Q: How does a binder grip a mostly helical surface where greasy side chains lie among acids and bases, whose charges are costly to strip of water? That is the problem posed by this Roadblock/LAMTOR2 domain-containing protein from Nitrosotalea.

Target: MNLEKICDEIMKSDGEITLVAVSYRADYSFKEREGIKSLQTKEEIEKSLADASLRWVTRRSHRTLGEPLYAMAKYEKAKRITAPLGRYGIILCAVLPNSDAEKIATKIIKLAKKYSDS

Starting nanobody: QVQLVESGGGSVQAGGSLRLSCAASGYTFSNNGMAWFRQAPGKGDERVAVISIAYGFINYADSVKGRFTISQDNAKNTVYLQMNSLKPEDTALYYCASISADGSDDFNYNWGQGTQVTVSS

Co-folded model of the target and the binder:
Amino acid sequence: MNLEKICDEIMKSDGEITLVAVSYRADYSFKEREGIKSLQTKEEIEKSLADASLRWVTRRSHRTLGEPLYAMAKYEKAKRITAPLGRYGIILCAVLPNSDAEKIATKIIKLAKKYSDS
Amino acid sequence: QVQLVESGGGSVQAGGSLRLSCAASGYTFSNNGMAWFRQAPGKGDERVAVISIAYGFINYADSVKGRFTISQDNAKNTVYLQMNSLKPEDTALYYCASISADGSDDFNYNWGQGTQVTVSS
Repeated sequence: MNLEKICDEIMKSDGEITLVAVSYRADYSFKEREGIKSLQTKEEIEKSLADASLRWVTRRSHRTLGEPLYAMAKYEKAKRITAPLGRYGIILCAVLPNSDAEKIATKIIKLAKKYSDS
Repeated sequence: QVQLVESGGGSVQAGGSLRLSCAASGYTFSNNGMAWFRQAPGKGDERVAVISIAYGFINYADSVKGRFTISQDNAKNTVYLQMNSLKPEDTALYYCASISADGSDDFNYNWGQGTQVTVSS
């Protein structure tokens, strides 16, 4: 799985995305939008991916709710979108604080489905 | 309930290596993850390494990146920490934890008792 290519495609899908981070198994990649003030260090991004993957296990365990599609957290300076990438991956995006996170999450999920189908 | 038993600690000279083991007994590990923490004199607890069991993603503290490697053996319910290029500042009580999450920002930990690592110059 080409994680750099996935980051590039997600970043291109919406101009309000400021960070894309993707993990699959032990591998990860991230991309920051040029010209935007960085809100997280590389170390913080890596920790966020690990923590998101830990939390996603629990979200998948709620069988009566169906499969979890995305999670969102709203911060003063950003919105964070988390979505699965196939069986063993996580997508984590930061978007501008006034963006339509559900619309962007829908684009992310659609793109992720393209790479998870084999 | 779940007992976590660490082993492999001891004394070693700077530049040396140690391999820590954490074995679970009682029942199956949580599917969320396993971690290694350390407590050094005069410092708070530091999460040294964590592995997401279901996803396989690994994260290390910056202080140990490139020197320490977490791994697991699912068949033995055992998690390892390979520690290379040890420094005196790595001296600490090392302990493992099983992790569970409820979807909030907080994690719940089930702690082992720890194994002492001492690195002399």

A: It needs nonpolar surfaces that fit and partners for the polar groups it covers. The structures and outcomes here are all model predictions, so experiments could disagree. Numbering runs sequentially along each chain, without an antibody scheme. Each variant is built on and compared with the reference, the best design so far.

Q: Does D102Q/F107Y, in the binder's CDR3, improve complementarity with the target?

A: No, predicted binding worsens sharply, and no reliable pose emerges. Binder D102 only grazes target T58, while F107 rests against target D51, L54 and R55. An added hydroxyl may be hard to accommodate there, but the two changes cannot be separated.

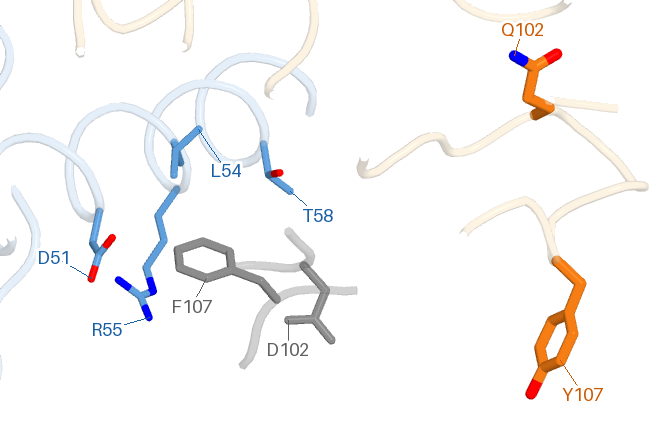
D102Q/F107Y laid onto the reference pose near target D51, L54, R55 and T58, with old side chains gray, new ones orange and target residues blue. These views use one predicted model apiece and draw its polar contacts as dashes; the text goes by what most predictions agree on, which may be fewer bonds.

Q: Does binding rise after Y55L/G56P in CDR2?

A: No, it is predicted to fall steeply, with no dependable pose. Binder Y55 lies against target S53, W56, V57, Y88, G89 and I90, and G56 brushes target R25 and A26. Leucine gives up the broad ring and proline constrains the backbone, so either could be responsible.

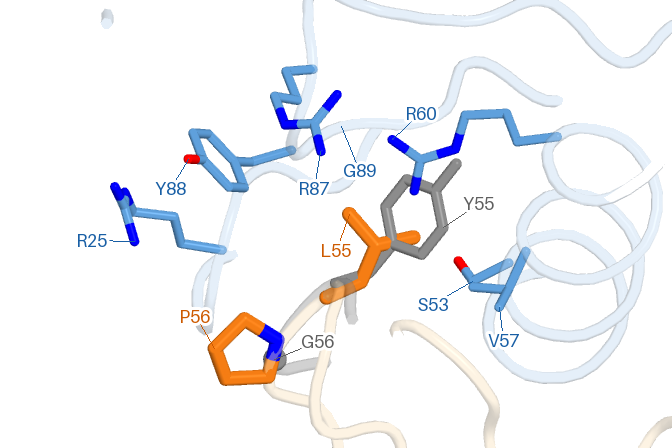
Y55L/G56P with target R25, S53, V57 and Y88.

Q: How does G56E alone alter the interaction?

A: The modelled interaction is greatly diminished, and the binder's placement becomes uncertain. Although target R25 is nearby, an acid brings no benefit. The loop may need glycine's small size or backbone freedom.

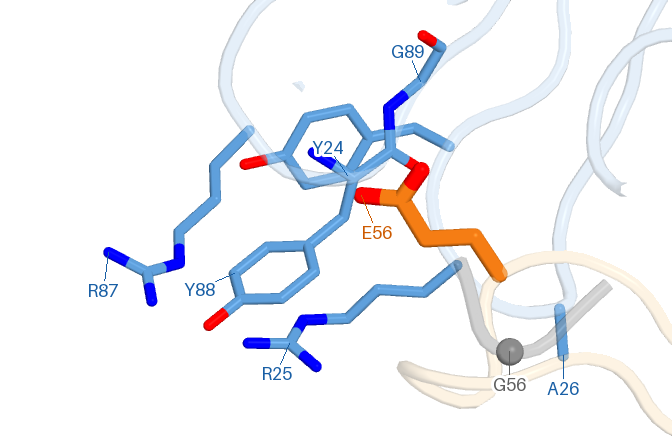
G56E laid onto the reference pose near target R25, A26 and Y88.

Q: How is the thermodynamic favourability of binding affected by S104D in CDR3?

A: It goes down in the prediction, leaving no trustworthy pose. Binder S104 hydrogen-bonds to target R55 through its backbone, which aspartate could also do, so the contacts do not explain the loss.

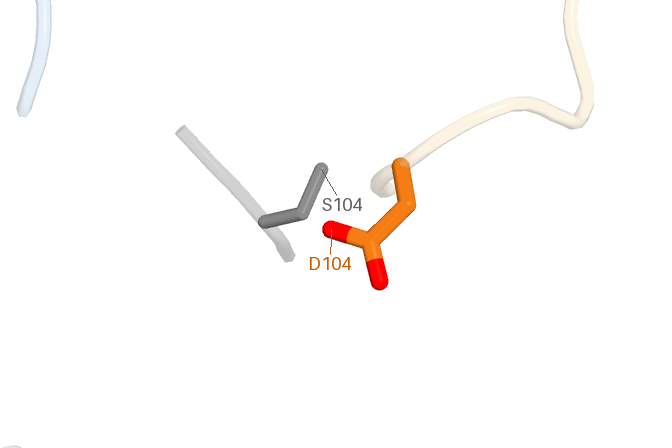
S104D laid onto the reference pose, with no target residue close enough to draw.

Q: Is S52R, in CDR2, likely to hurt the interaction?

A: Yes, it likely hurts badly, and the model finds no convincing pose. Binder S52 hydrogen-bonds to target S53, close against the helix. There is probably too little room for a long, charged arginine.

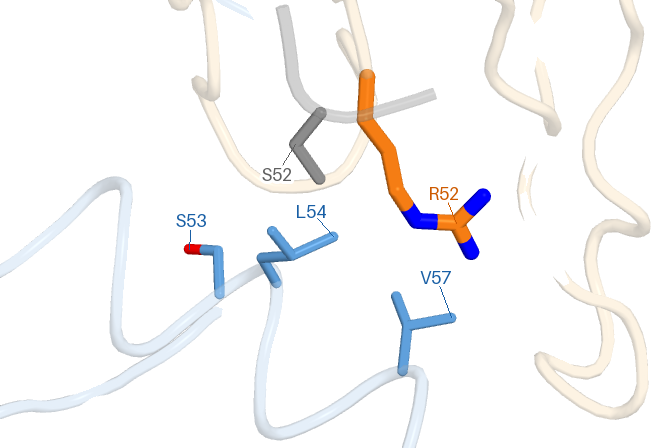
S52R with target S53, L54 and V57.

Q: How does D102H look for binding?

A: Poor; predicted binding deteriorates greatly, with no settled pose. The binder's aspartate hardly reaches target T58, so lost contact is an unlikely cause. It may instead support the shape of CDR3.

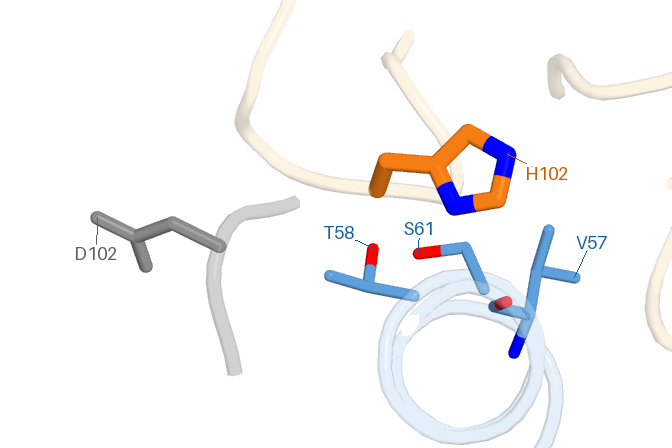
D102H laid onto the reference pose near target V57, T58 and S61.

Q: Does N32S, in CDR1, improve the fit?

A: No, computed binding worsens, and the pose is unreliable. Binder N32 hydrogen-bonds to target T58 and the backbone of L54, and leans on V57. Serine is probably too short to span them.

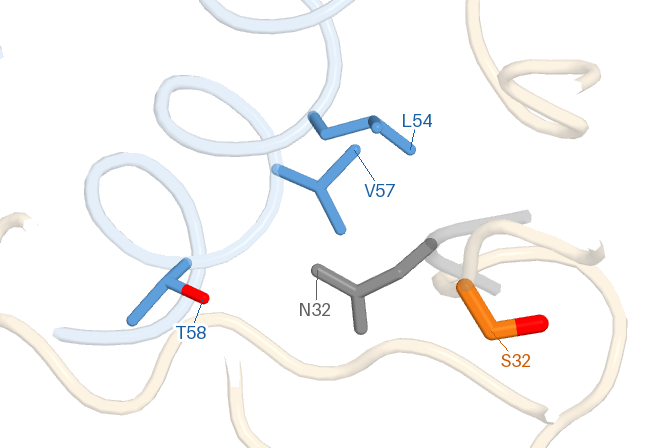
N32S with target L54, V57 and T58.

Q: Does binding rise after N31D/Y55F?

A: Yes, predicted binding rises, and this variant becomes the reference. In CDR1, binder D31 skims target V57 just as asparagine does. F55 keeps the tyrosine's contacts and adds target R60, suggesting that this largely nonpolar patch needs no hydroxyl, though neither change can be credited alone.

Elsewhere, binder S52 gains contact with target L54. The gain comes even though binder D105 loses its salt bridge to target R55 and binder D62 nears the like-charged target E46.

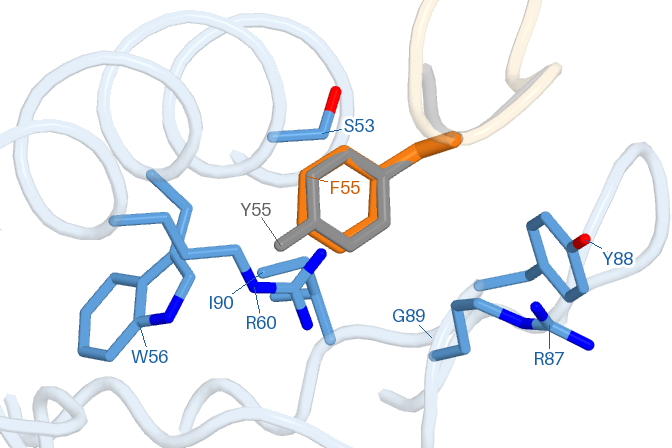
Y55F with target S53, W56, R60, Y88 and I90.

Q: How does G103E, in CDR3, alter the interaction?

A: The predicted interaction is greatly enhanced, so the change joins the reference. The binder's glycine scarcely meets target T58, whereas glutamate reaches target H62, lying against it and forming a hydrogen bond. Binder D105 also settles against target R55 and forms a salt bridge with R59. A long acid seems to suit this basic edge of the site.

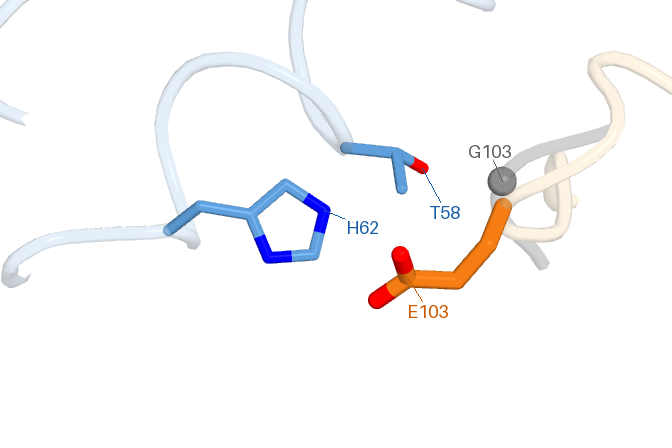
G103E with target T58 and H62.

Q: How is the favourability of binding affected by F57I in CDR2?

A: It is predicted to drop steeply. Binder F57 nestles among target S23, A26, Y28, L49 and A50, while isoleucine reaches only A50 and S53. Binder V50 also replaces S52 against target L54. The shorter, branched side chain apparently leaves the ring's pocket underfilled.

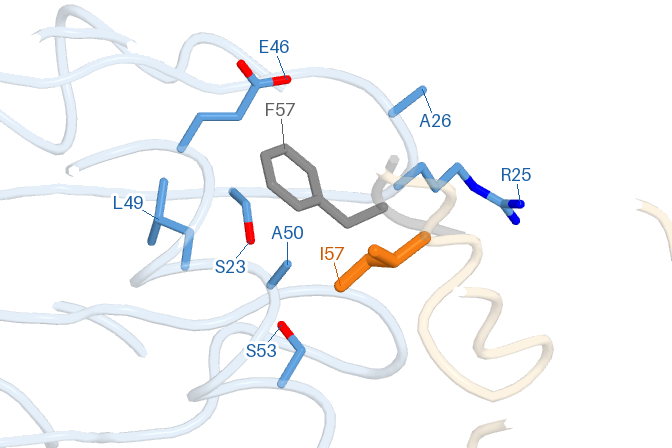
F57I with target S23, A26, L49, A50 and S53.

Q: Is S52V likely to hurt the interaction?

A: No, it should actually help, and it is carried into the reference. Valine gives up the hydrogen bond to target S53 but sits against both S53 and L54. Binder F55 loses touch with target W56 and G89, and binder F57 with target A26. A compact nonpolar group plausibly suits this tight spot beside a leucine, where arginine does not.

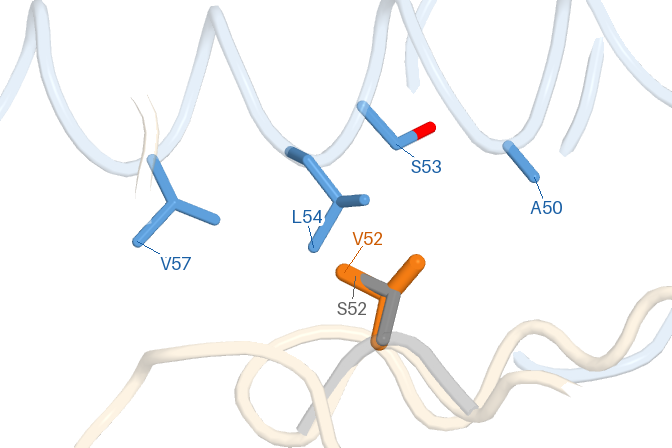
S52V with target A50, S53, L54 and V57.

Q: How does F55I look for binding?

A: Poor; modelled binding deteriorates. Binder F55 spans target S53, V57, R60, Y88 and I90, and isoleucine retains only Y88. New contacts from binder V52 to target V57 and binder A101 to target T58 do not compensate. The patch seems to need the breadth of a ring.

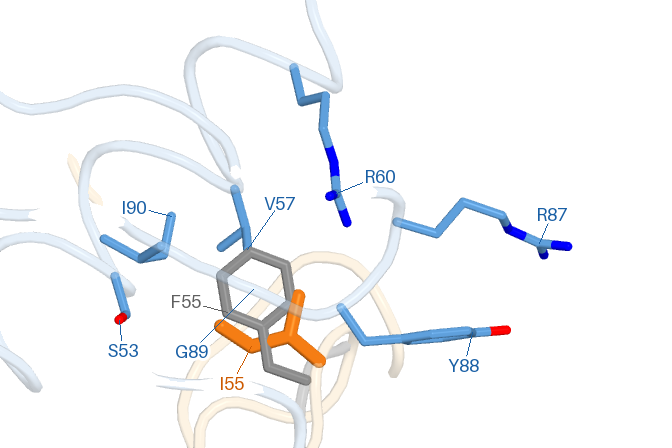
F55I with target S53, V57, R60, Y88 and I90.

Q: Does F57R/A101Q improve complementarity?

A: No, predicted binding worsens severely, with no credible pose. Arginine would bring a charge into the binder ring's pocket by target Y28 and L49. Glutamine could crowd CDR3, where binder A101 touches target R55 and its backbone hydrogen-bonds to T58. Either or both may be responsible.

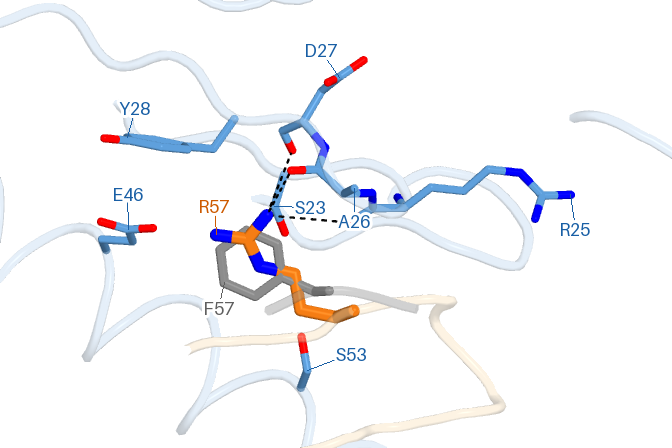
F57R with target S23, R25, Y28 and E46.

Q: Does binding rise after F57W?

A: No, it falls sharply in the prediction. Tryptophan keeps target S23, Y28, L49 and A50 and adds R25 and A26. Binder F55 trades target R60 for G89, and binder A101 gains target T58. The larger ring may strain the fit of CDR2, so touching more of the target need not help.

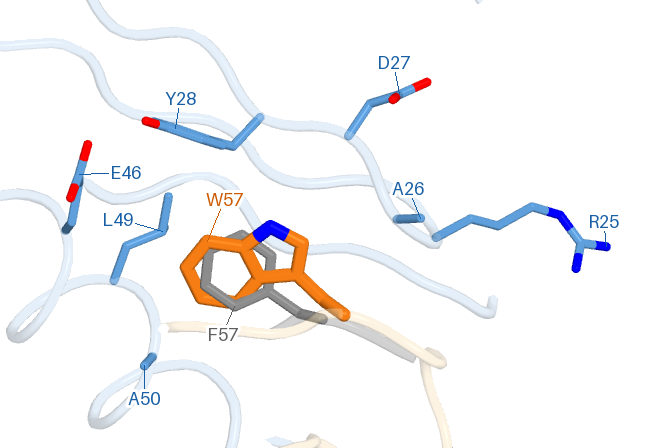
F57W with target R25, A26, Y28, L49 and A50.

Q: How does F57L/D105E alter the interaction?

A: The computed interaction is much diminished. Binder L57 keeps target S23, L49 and A50 but loses Y28. Binder E105 preserves the aspartate's contacts with target R55 and its salt bridge to R59. That points toward the missing ring, as with F57I, although the longer acid could contribute.

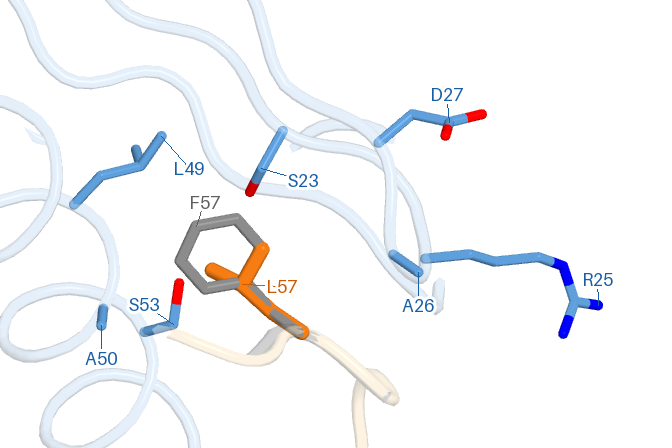
F57L with target S23, L49, A50 and S53.

Q: How is the favourability of binding affected by D31M?

A: It is essentially unaffected in the prediction, so the reference keeps D31. The aspartate just brushes target V57, and methionine makes no lasting contact. Binder N32 regains its starting contacts with target L54, V57 and T58, without a net benefit. Position 31 appears peripheral and tolerant.

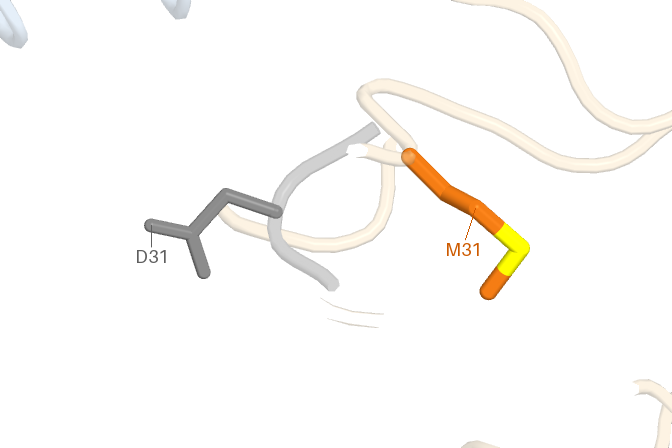
D31M, with the old binder laid onto the new pose and no target residue close enough to draw.

Q: Is D102E likely to hurt the interaction?

A: Yes, it likely does. Glutamate loses the aspartate's faint touch on target T58, while binder F57 gains target A26 and binder F55 loses target R60. These small shifts offer no clear explanation. Since the charge is retained, aspartate's particular geometry may matter to the loop.

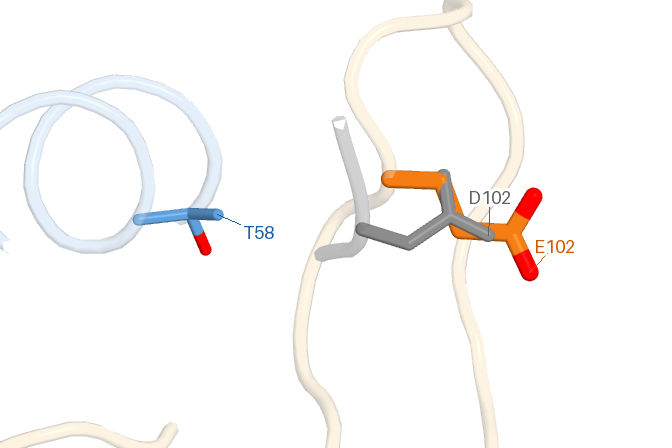
D102E with target T58.

Q: Which design is best overall?

A: The one carrying N31D/S52V/Y55F/G103E. It is predicted to bind far better than the start, and its interface is modelled with confidence.

Final nanobody: QVQLVESGGGSVQAGGSLRLSCAASGYTFSDNGMAWFRQAPGKGDERVAVIVIAFGFINYADSVKGRFTISQDNAKNTVYLQMNSLKPEDTALYYCASISADESDDFNYNWGQGTQVTVSS

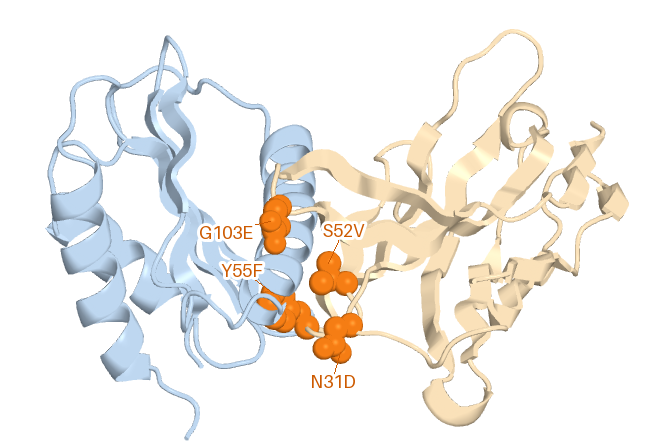
The whole final complex, with the target pale blue, the binder pale orange and side chains that differ from the start as orange spheres.

Q: What does this target want from a binder?

A: The predictions favor a closely fitted nonpolar CDR2. Binder position 55 suits a ring lying across target V57, R60, Y88 and I90. Position 57 favors phenylalanine against target Y28, L49 and A50, and position 52 a compact valine against target S53 and L54.

In CDR3, they favor glutamate at 103 reaching target H62. The best design also retains binder D105 paired with target R59, A101 against target R55, and F107 over target D51, L54 and R55. Framework salt bridges join binder R47 to target D51 and binder K65 to target E46, though no variant tests them.

The predictions argue against aliphatic replacements for the CDR2 rings, tryptophan at 57, arginine at 52, serine at 32 and aspartate at 104. They also favor leaving binder G56 and D102 alone, even though both hardly touch the target.